# Substitutions in an antibody Fv against an archaeal peptidase-domain protein

The target is a Peptidase S24/S26A/S26B/S26C domain-containing protein from Archaea.

Target sequence: MAQIQAVIVGESMSPTLADGQMVIFSTPEERKPSPNDIVLFSHPYKRMNLVKRISHITDEGKYFMVGDNSDLLSSEDSHNFGPIAGEKIMGVLRETD

Starting Fv, numbered sequentially along its heavy (HC) and light (LC) chains: VH: EVQLVQSGGGLVQPGRSLRLSCTASGFIFSKYYMSWVRQAPGKGLEWVGFITIKLYKYTTEYAASVKGRFTISRDDSKSIAYLQMNSLKTEDTAVYYCTRKDGPKIYWGQGTLVTVSS VL: DVVMTQSPLSLPVTPGEPASISCRSSQSLLDDDDVQYLDWYLQKPGQSPQLLIYLVSNRASGVPDRFSGSGSGTDFTLKISRVEAEDVGVYYCMQSIRPGLFTFGPGTKVDIK

The two are predicted to dock like this:
Amino acid sequence: MAQIQAVIVGESMSPTLADGQMVIFSTPEERKPSPNDIVLFSHPYKRMNLVKRISHITDEGKYFMVGDNSDLLSSEDSHNFGPIAGEKIMGVLRETD
Amino acid sequence: EVQLVQSGGGLVQPGRSLRLSCTASGFIFSKYYMSWVRQAPGKGLEWVGFITIKLYKYTTEYAASVKGRFTISRDDSKSIAYLQMNSLKTEDTAVYYCTRKDGPKIYWGQGTLVTVSS
Amino acid sequence: DVVMTQSPLSLPVTPGEPASISCRSSQSLLDDDDVQYLDWYLQKPGQSPQLLIYLVSNRASGVPDRFSGSGSGTDFTLKISRVEAEDVGVYYCMQSIRPGLFTFGPGTKVDIK
Repeated sequence: MAQIQAVIVGESMSPTLADGQMVIFSTPEERKPSPNDIVLFSHPYKRMNLVKRISHITDEGKYFMVGDNSDLLSSEDSHNFGPIAGEKIMGVLRETD
Repeated sequence: EVQLVQSGGGLVQPGRSLRLSCTASGFIFSKYYMSWVRQAPGKGLEWVGFITIKLYKYTTEYAASVKGRFTISRDDSKSIAYLQMNSLKTEDTAVYYCTRKDGPKIYWGQGTLVTVSS
Repeated sequence: DVVMTQSPLSLPVTPGEPASISCRSSQSLLDDDDVQYLDWYLQKPGQSPQLLIYLVSNRASGVPDRFSGSGSGTDFTLKISRVEAEDVGVYYCMQSIRPGLFTFGPGTKVDIK
């Protein structure tokens, strides 16, 4: 089973995921990312990885990312950097899984 | 195709109120922030404020020049964003644009002229 | 609040000559990764603003390579290597560090003299 391990940094997914929490993601080859999934992906402009929730898929087939924390000052999301190409998604965590 | 079609506007006296509307199509309106930008005659572009989405409890932020007088709201069922302008001043005379921004591109409405004059 | 300024506010140019526009922010736009949300827009007469340059130096789709952007921190520059008649209009820098909030500079009016 292909897996990616990551440690959460910051508050953008609070209260769903806490700062410092260890999370294990499945690779997208096992399960295609879909709305409401929590995903690990590469920031499109920065040399960093982010964990966000997929809000929806755009008409162009890209993934629109949002944080679970309602405090807009906590982090960037697709309202800043735009929707994310599927190739940038490295790991998928199902909310019901 | 993303479209933002604006209505409202016109000539009003100082101290009066006016409501602008922005009808959206070509995207899932309820998933996007909506912002307002204005441009006074012969002047530059000024961000006015924005409204978030249901997930973030429809919170709003405003430029200092309009805070307390202007209110941004939305009706997701009709795909309409609103700008309620109260206690209008002559300095509020401008073309008002509704916008959607996600990433580097801004989608603009056609603009609505508001003139505040005695 | 971030304040954006531009210099000059009016720039008459001769076609074929270079042009340069400065933009300054009241706060550094740098973060840990050297990516800066500083964009340039052109508003031609009677039109809504159109994107020219994003993230300091990236040309938007369809923008000629005579347009270039540079800068870092608080100081940014838009250059036009050879001004053409179609380049007249008002040029704005804009920052968008926070989602939903974006701040324009006062604009630089470029005219053919």

Every structure and change in binding described here is a computed prediction, not a measurement.

## HC G103H

What is the predicted binding consequence of HC G103H?

None, so the starting design remains the parent, the best design so far. HC Gly103 makes a backbone-to-backbone hydrogen bond with target Asn80. Histidine instead hydrogen-bonds to target Tyr45 and lies against that ring and Phe81, while HC Asp102 loses contact with target Phe64. The gains and losses seem to cancel.

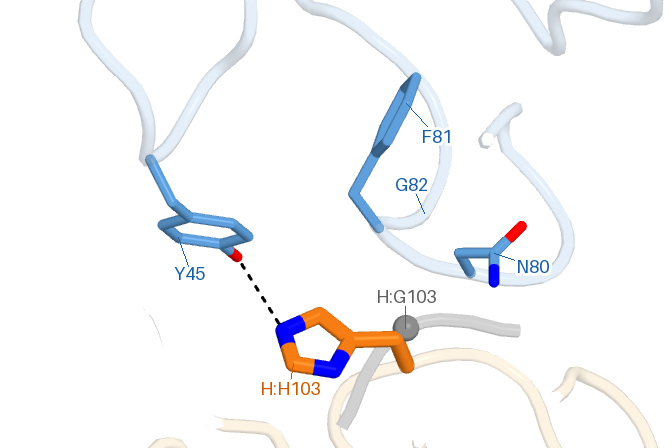
HC G103H near target Tyr45, Asn80 and Phe81, with the old side chain gray, the new one orange and target residues blue. Each close-up shows one of several predicted models, with close polar atoms joined by dashes; the text follows the consensus of the predictions, so the two can differ.

## HC D102Y

How would you characterise the effect of HC D102Y on binding?

Unfavourable: predicted binding suffers. HC Asp102 rests against target Phe64, whereas tyrosine meets target Pro83 and hydrogen-bonds to Glu60. New bonds form to target His79, but HC Gly103 loses its bond to target Asn80. The large ring may force an awkward adjustment of CDR-H3.

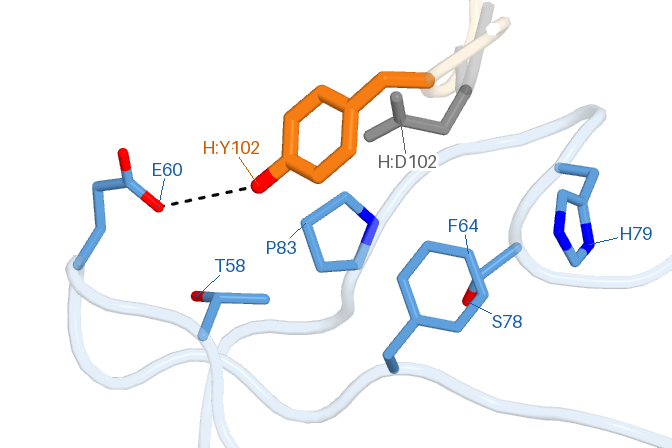
HC D102Y with target Glu60, Phe64 and Pro83.

## HC D102F

Would HC D102F hurt how this binder sticks to the target?

Yes, it is predicted to hurt badly. The variant cannot be placed reliably, so what replaces the aspartate's contact with target Phe64 is unknown. Phenylalanine has tyrosine's bulk without its hydrogen-bonding hydroxyl, which may be why it fares even worse.

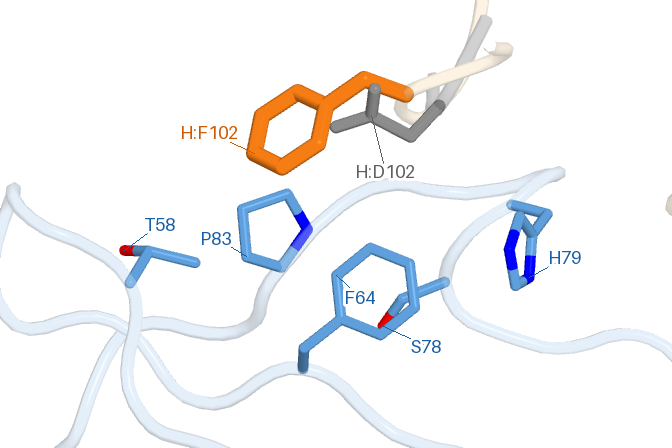
HC D102F with target Phe64, His79 and Pro83.

## HC L55F, HC D102G and LC I97D

Is the variant with HC L55F, HC D102G and LC I97D a gain or a loss for binding?

A predicted loss. HC residue 55 moves from target Val66 to Asp68, a less natural partner for a nonpolar side chain, and HC Gly102 only grazes target Phe64. LC residue 97 keeps its backbone bond to target Asn80. Poorer packing is a plausible cause, though no one substitution can be blamed.

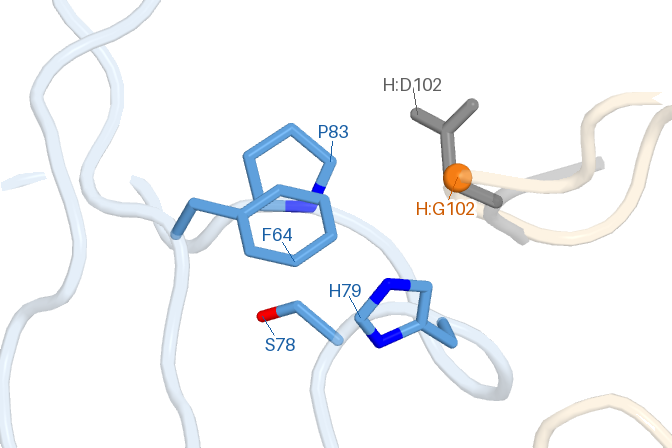
HC D102G with target Phe64, Ser78 and Pro83.

## LC D33E

Does LC D33E strengthen binding to the target?

No, predicted binding stays about the same, and the parent is kept. In CDR-L1, LC Asp33 lies against target Lys46. The longer glutamate preserves both the charge and that contact and also reaches target Met48, apparently to little benefit.

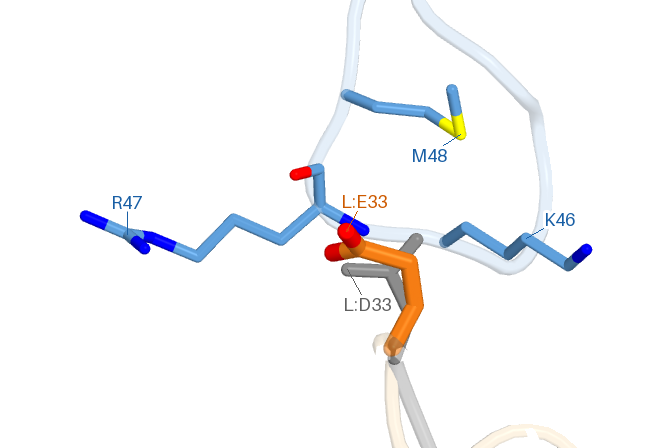
LC D33E with target Lys46, Arg47 and Met48.

## HC Y32R and LC D33E

Does the variant with HC Y32R and LC D33E bind less well than the parent?

Yes, far less well by prediction, and its position on the target is uncertain. In the parent, HC Tyr32 of CDR-H1 hydrogen-bonds to target His56 and packs against His56 and Phe64, both strand residues. Since LC D33E alone is neutral, suspicion falls on arginine, whose flexible, charged side chain probably cannot replace the ring.

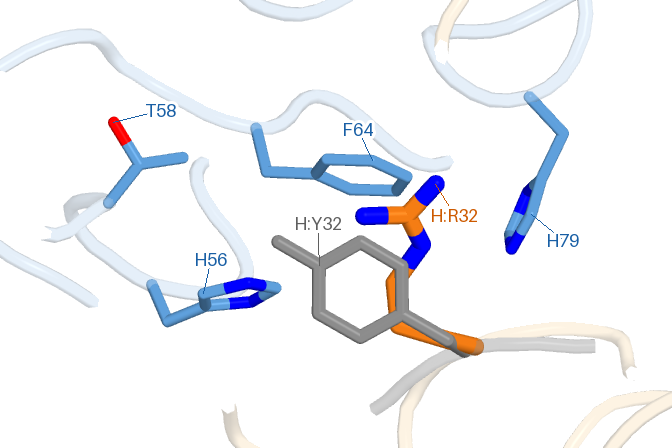
HC Y32R with target His56 and Phe64.

## HC Y33F, HC Y56D and LC Y37W

What is the predicted consequence of combining HC Y33F, HC Y56D and LC Y37W?

Decline, and a steep one. In the parent, HC Tyr33 touches target His79, HC Tyr56 covers target Ser70 and Leu72 while bonding to the Gly67 backbone, and LC Tyr37 hydrogen-bonds to target Glu76. Replacing these tyrosines together leaves no dependable complex, so their separate costs cannot be read.

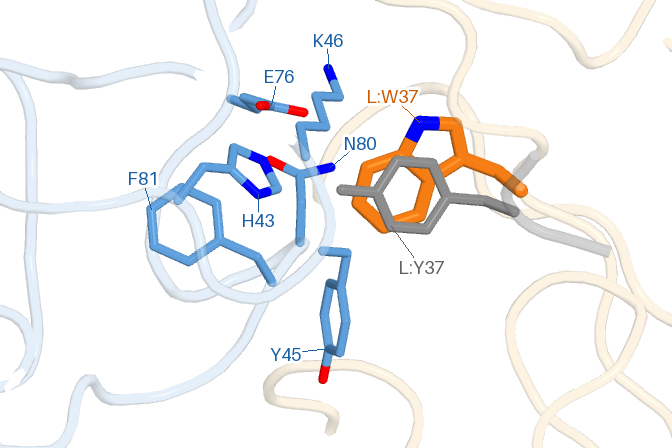
LC Y37W with target Tyr45, Glu76 and Asn80.

## HC T52N, HC D102L and HC G103I

How would you characterise the joint effect of HC T52N, HC D102L and HC G103I?

Very unfavourable: predicted binding suffers greatly. The original residues meet target Leu72, Phe64 and Asn80, respectively. Adjacent branched, nonpolar side chains might crowd CDR-H3, but the variant has no trustworthy bound structure against which to check that idea.

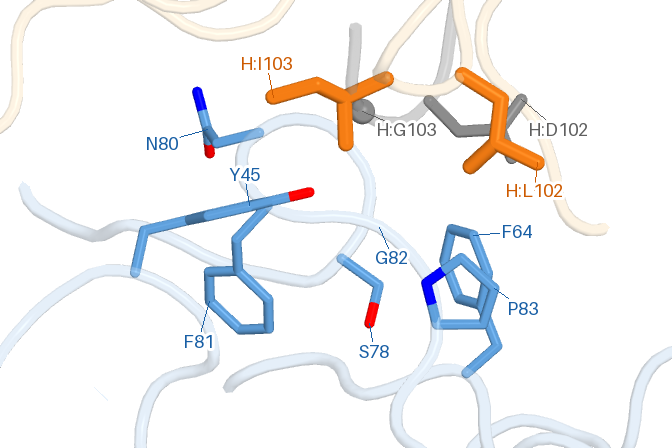
HC G103I and HC D102L with target Tyr45, Phe64 and Asn80.

## HC Y33I

Would HC Y33I hurt the binder's hold on the target?

No, it is predicted to help, and this variant becomes the parent. Isoleucine keeps tyrosine's packing against target His79 and adds a backbone hydrogen bond to it. HC Gly103 switches its backbone bonding from target Asn80 to Ser78 and His79. HC Lys57 reaches target Ser70, although HC Tyr56 loses its bond to target Gly67. The smaller side chain may let the heavy-chain loops settle better around the target's short helix, Ser78 to Phe81.

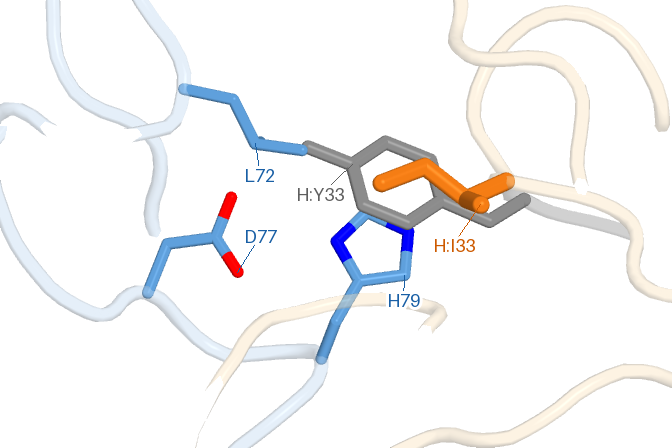
HC Y33I with target Leu72, Asp77 and His79.

## HC K31R, HC G103L and LC Y54F

Do HC K31R, HC G103L and LC Y54F amount to a gain or a loss?

A loss, as modelled. HC Arg31 still touches target His56, LC Phe54 draws closer to target Tyr45, and HC Leu103 meets target Tyr45 and Phe81. However, glycine's backbone bonds to the helix vanish, as does the packing of HC Phe50 on target Leu72 and HC Asp102 on target Phe64. The new nonpolar contacts apparently do not compensate.

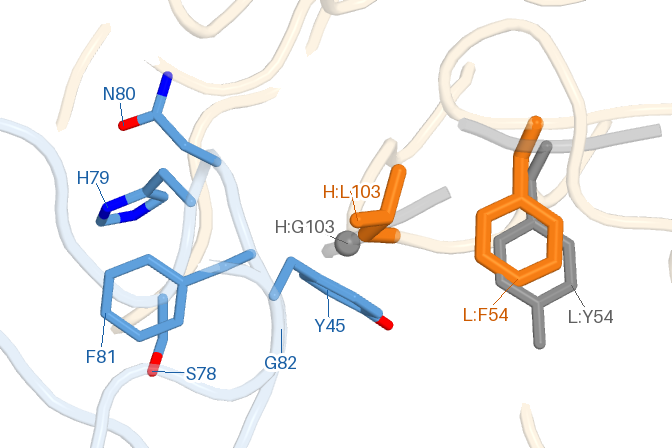
HC G103L and LC Y54F with target Tyr45, Ser78, His79 and Phe81.

## HC D102E, LC Y54I and LC P99G

Do HC D102E, LC Y54I and LC P99G strengthen binding?

Yes, predicted binding strengthens, and all three are carried forward. HC Glu102 keeps the negative charge but leans on target Pro83 instead of Phe64. LC Ile54 gives up a faint contact with target Tyr45, and LC Gly99 only brushes target Leu72 and Asn80, where proline packs. Meanwhile, LC Asp33 gains a salt bridge to target Lys46. That indirect change may explain the benefit, which cannot be assigned to one substitution.

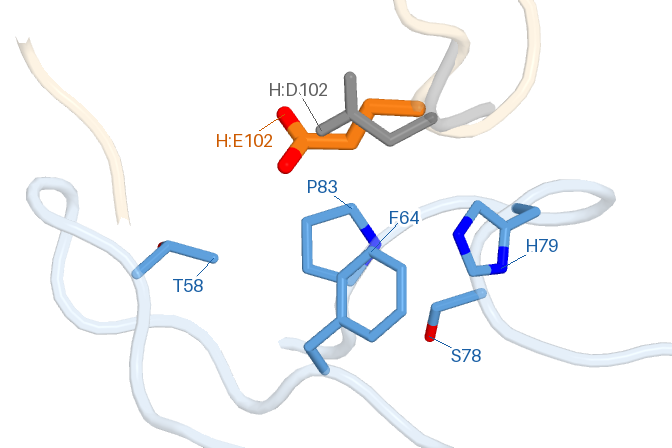
HC D102E with target Phe64 and Pro83.

## HC L55Y

Does the HC L55Y variant bind less well than the parent?

Yes, it is predicted to bind far less well. Leucine's nonpolar contact with target Val66 gives way to hydrogen bonds with target Arg53 and Asp68. Elsewhere in CDR-H2, HC Phe50 leaves target Leu72, HC Lys57 leaves target Ser70, and HC Tyr56 swaps its bond to target Asp77 for one to Gly67. The new hydrogen bonds seem to come at the expense of the loop's overall fit.

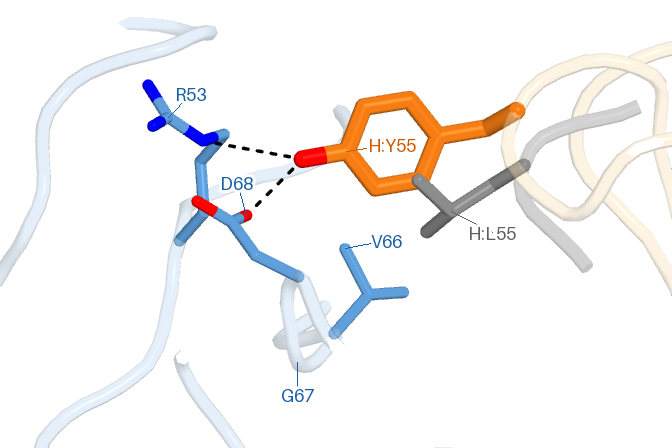
HC L55Y with target Arg53, Val66 and Asp68.

## HC Y56W, LC D33G and LC L55I

Which verdict describes the expected binding consequence of HC Y56W, LC D33G and LC L55I?

Decline. HC Trp56 extends its packing to target Val66 and His79 and bonds to the Gly67 backbone instead of Asp77. LC Ile55, like leucine, touches target Tyr45. LC Gly33 has no carboxylate to pair with target Lys46, and that lost salt bridge is a plausible cause, though it is not tested alone.

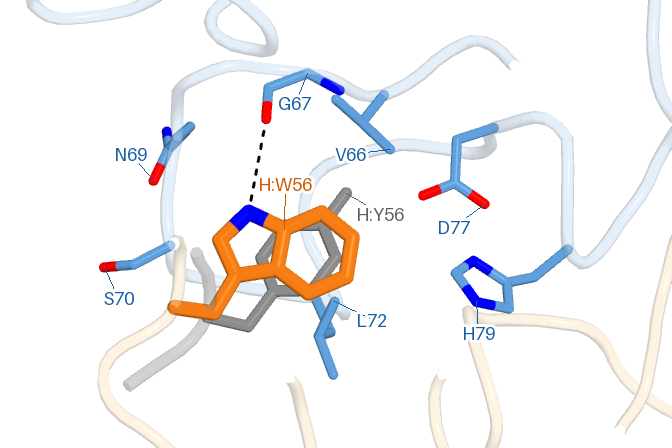
HC Y56W with target Val66, Gly67, Leu72 and His79.

## HC Y56H and HC G103R

How would you characterise the effect of HC Y56H with HC G103R?

Strongly unfavourable: computed binding falls sharply. HC His56 still covers target Ser70 and Leu72 but bonds to Gly67 instead of Asp77. HC Arg103 contacts target Tyr45, Asn80 and Phe81, trading glycine's backbone bonds for a bond to the Asn80 backbone. The salt bridge from LC Asp33 to target Lys46 also disappears. Any of these changes could contribute.

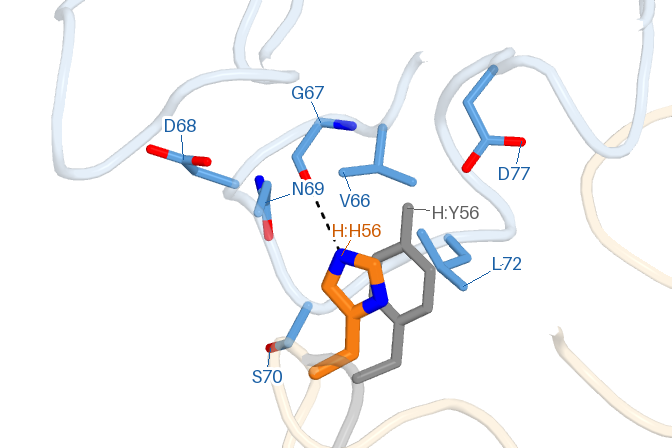
HC Y56H with target Gly67, Ser70, Leu72 and Asp77.

## HC I106L and LC V35D

Would HC I106L with LC V35D hurt binding?

No, the pair is expected to help, and it joins the parent. HC residue 106 has no lasting target contact before or after. LC Val35 merely rests against target Tyr45 and Lys46, whereas aspartate forms a salt bridge with Lys46, despite sitting near the like-charged Glu76. HC Tyr56 gains packing on target Asp71 and His79, and HC Pro104 on target Phe81, while some other heavy-chain contacts lapse. The charge pairing is the likeliest explanation, but an indirect effect of HC Leu106 remains possible.

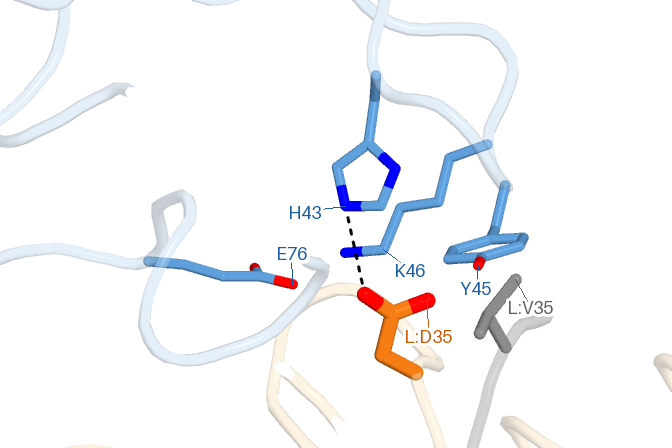
LC V35D with target Tyr45, Lys46 and Glu76.

## HC Y32R and LC R98E

Is HC Y32R with LC R98E a gain or a loss for binding?

A large predicted loss, with no reliable placement on the target. The ring of HC Tyr32 is again removed from target His56 and Phe64. LC Arg98 lies against target Leu73 and Glu76, where a glutamate could be repelled. Both variants containing HC Y32R fare very poorly, so the cost of the charge reversal itself is unclear.

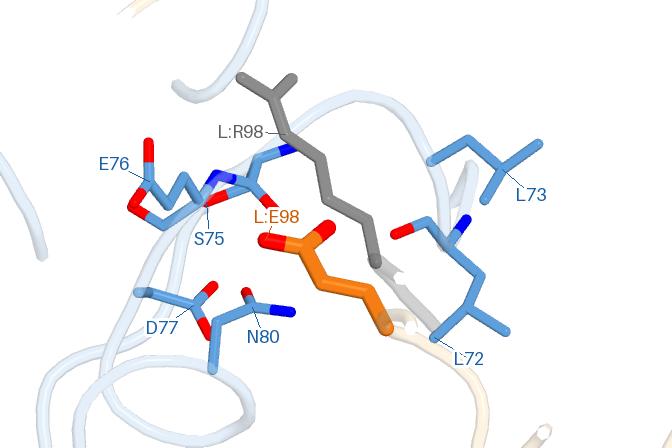
LC R98E with target Leu73 and Glu76, the variant overlaid on the earlier design's pose.

## HC I33Y

Does HC I33Y strengthen binding to the target?

No, predicted binding weakens, so isoleucine stays. The restored tyrosine keeps the contact with target His79 and also reaches Leu72, but HC Phe50 loses target Leu72 and HC Tyr56 loses target His79. Here the larger ring appears to displace its neighbours, consistent with the earlier preference for isoleucine.

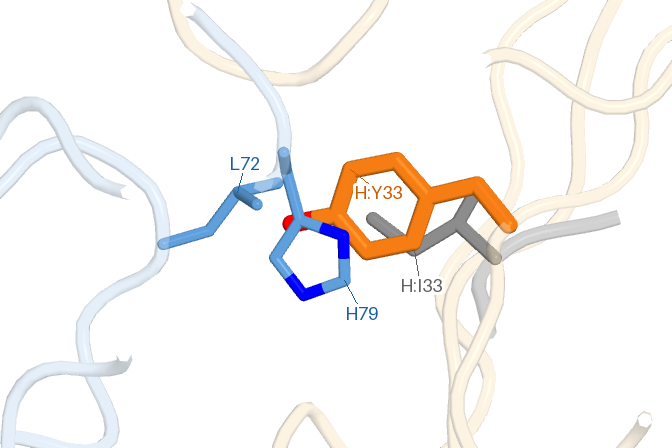
HC I33Y with target Leu72 and His79.

## The resulting design and the target's preferences

The best design carries HC Y33I, D102E and I106L with LC V35D, Y54I and P99G. It is predicted to bind far better than the starting Fv, with a confidently modelled interface.

Final sequence: VH: EVQLVQSGGGLVQPGRSLRLSCTASGFIFSKYIMSWVRQAPGKGLEWVGFITIKLYKYTTEYAASVKGRFTISRDDSKSIAYLQMNSLKTEDTAVYYCTRKEGPKLYWGQGTLVTVSS VL: DVVMTQSPLSLPVTPGEPASISCRSSQSLLDDDDDQYLDWYLQKPGQSPQLLIILVSNRASGVPDRFSGSGSGTDFTLKISRVEAEDVGVYYCMQSIRGGLFTFGPGTKVDIK

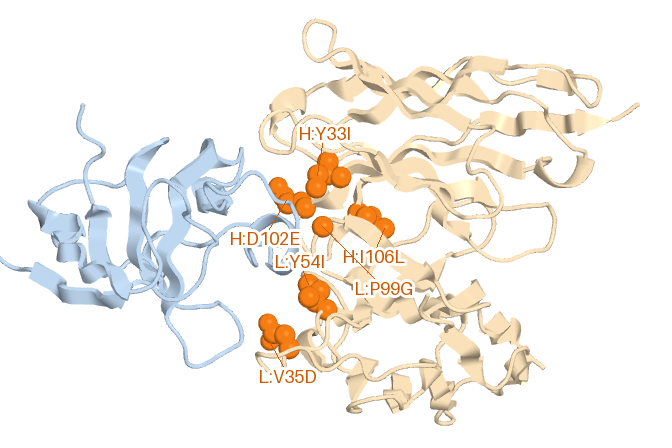
The whole final complex, with the target pale blue, the binder pale orange and side chains that differ from the start as orange spheres.

On the heavy chain, the predictions favor Tyr32 against target His56 and Phe64, and isoleucine over tyrosine at position 33, beside target His79. HC Phe50, Thr52 and Tyr56 surround target Leu72. An acidic HC residue 102 and a glycine at 103, whose backbone bonds to target Ser78, suit the short helix and its surroundings, although histidine is tolerated at 103 in the starting design.

On the light chain, they favor acidic residues at 33 and 35 near target Lys46, though the evidence comes mostly from combined substitutions. The best design also keeps LC Tyr37 and Arg98 at target Glu76, with nonpolar LC Ile54 and Leu55 against target Tyr45.

The predictions argue against tyrosine or phenylalanine at HC 102, tyrosine at HC 55 and probably arginine at HC 32. Added bulk often makes new contacts while displacing existing ones, so the modelled preference is for compact side chains around the helix and complementary charge at target Lys46.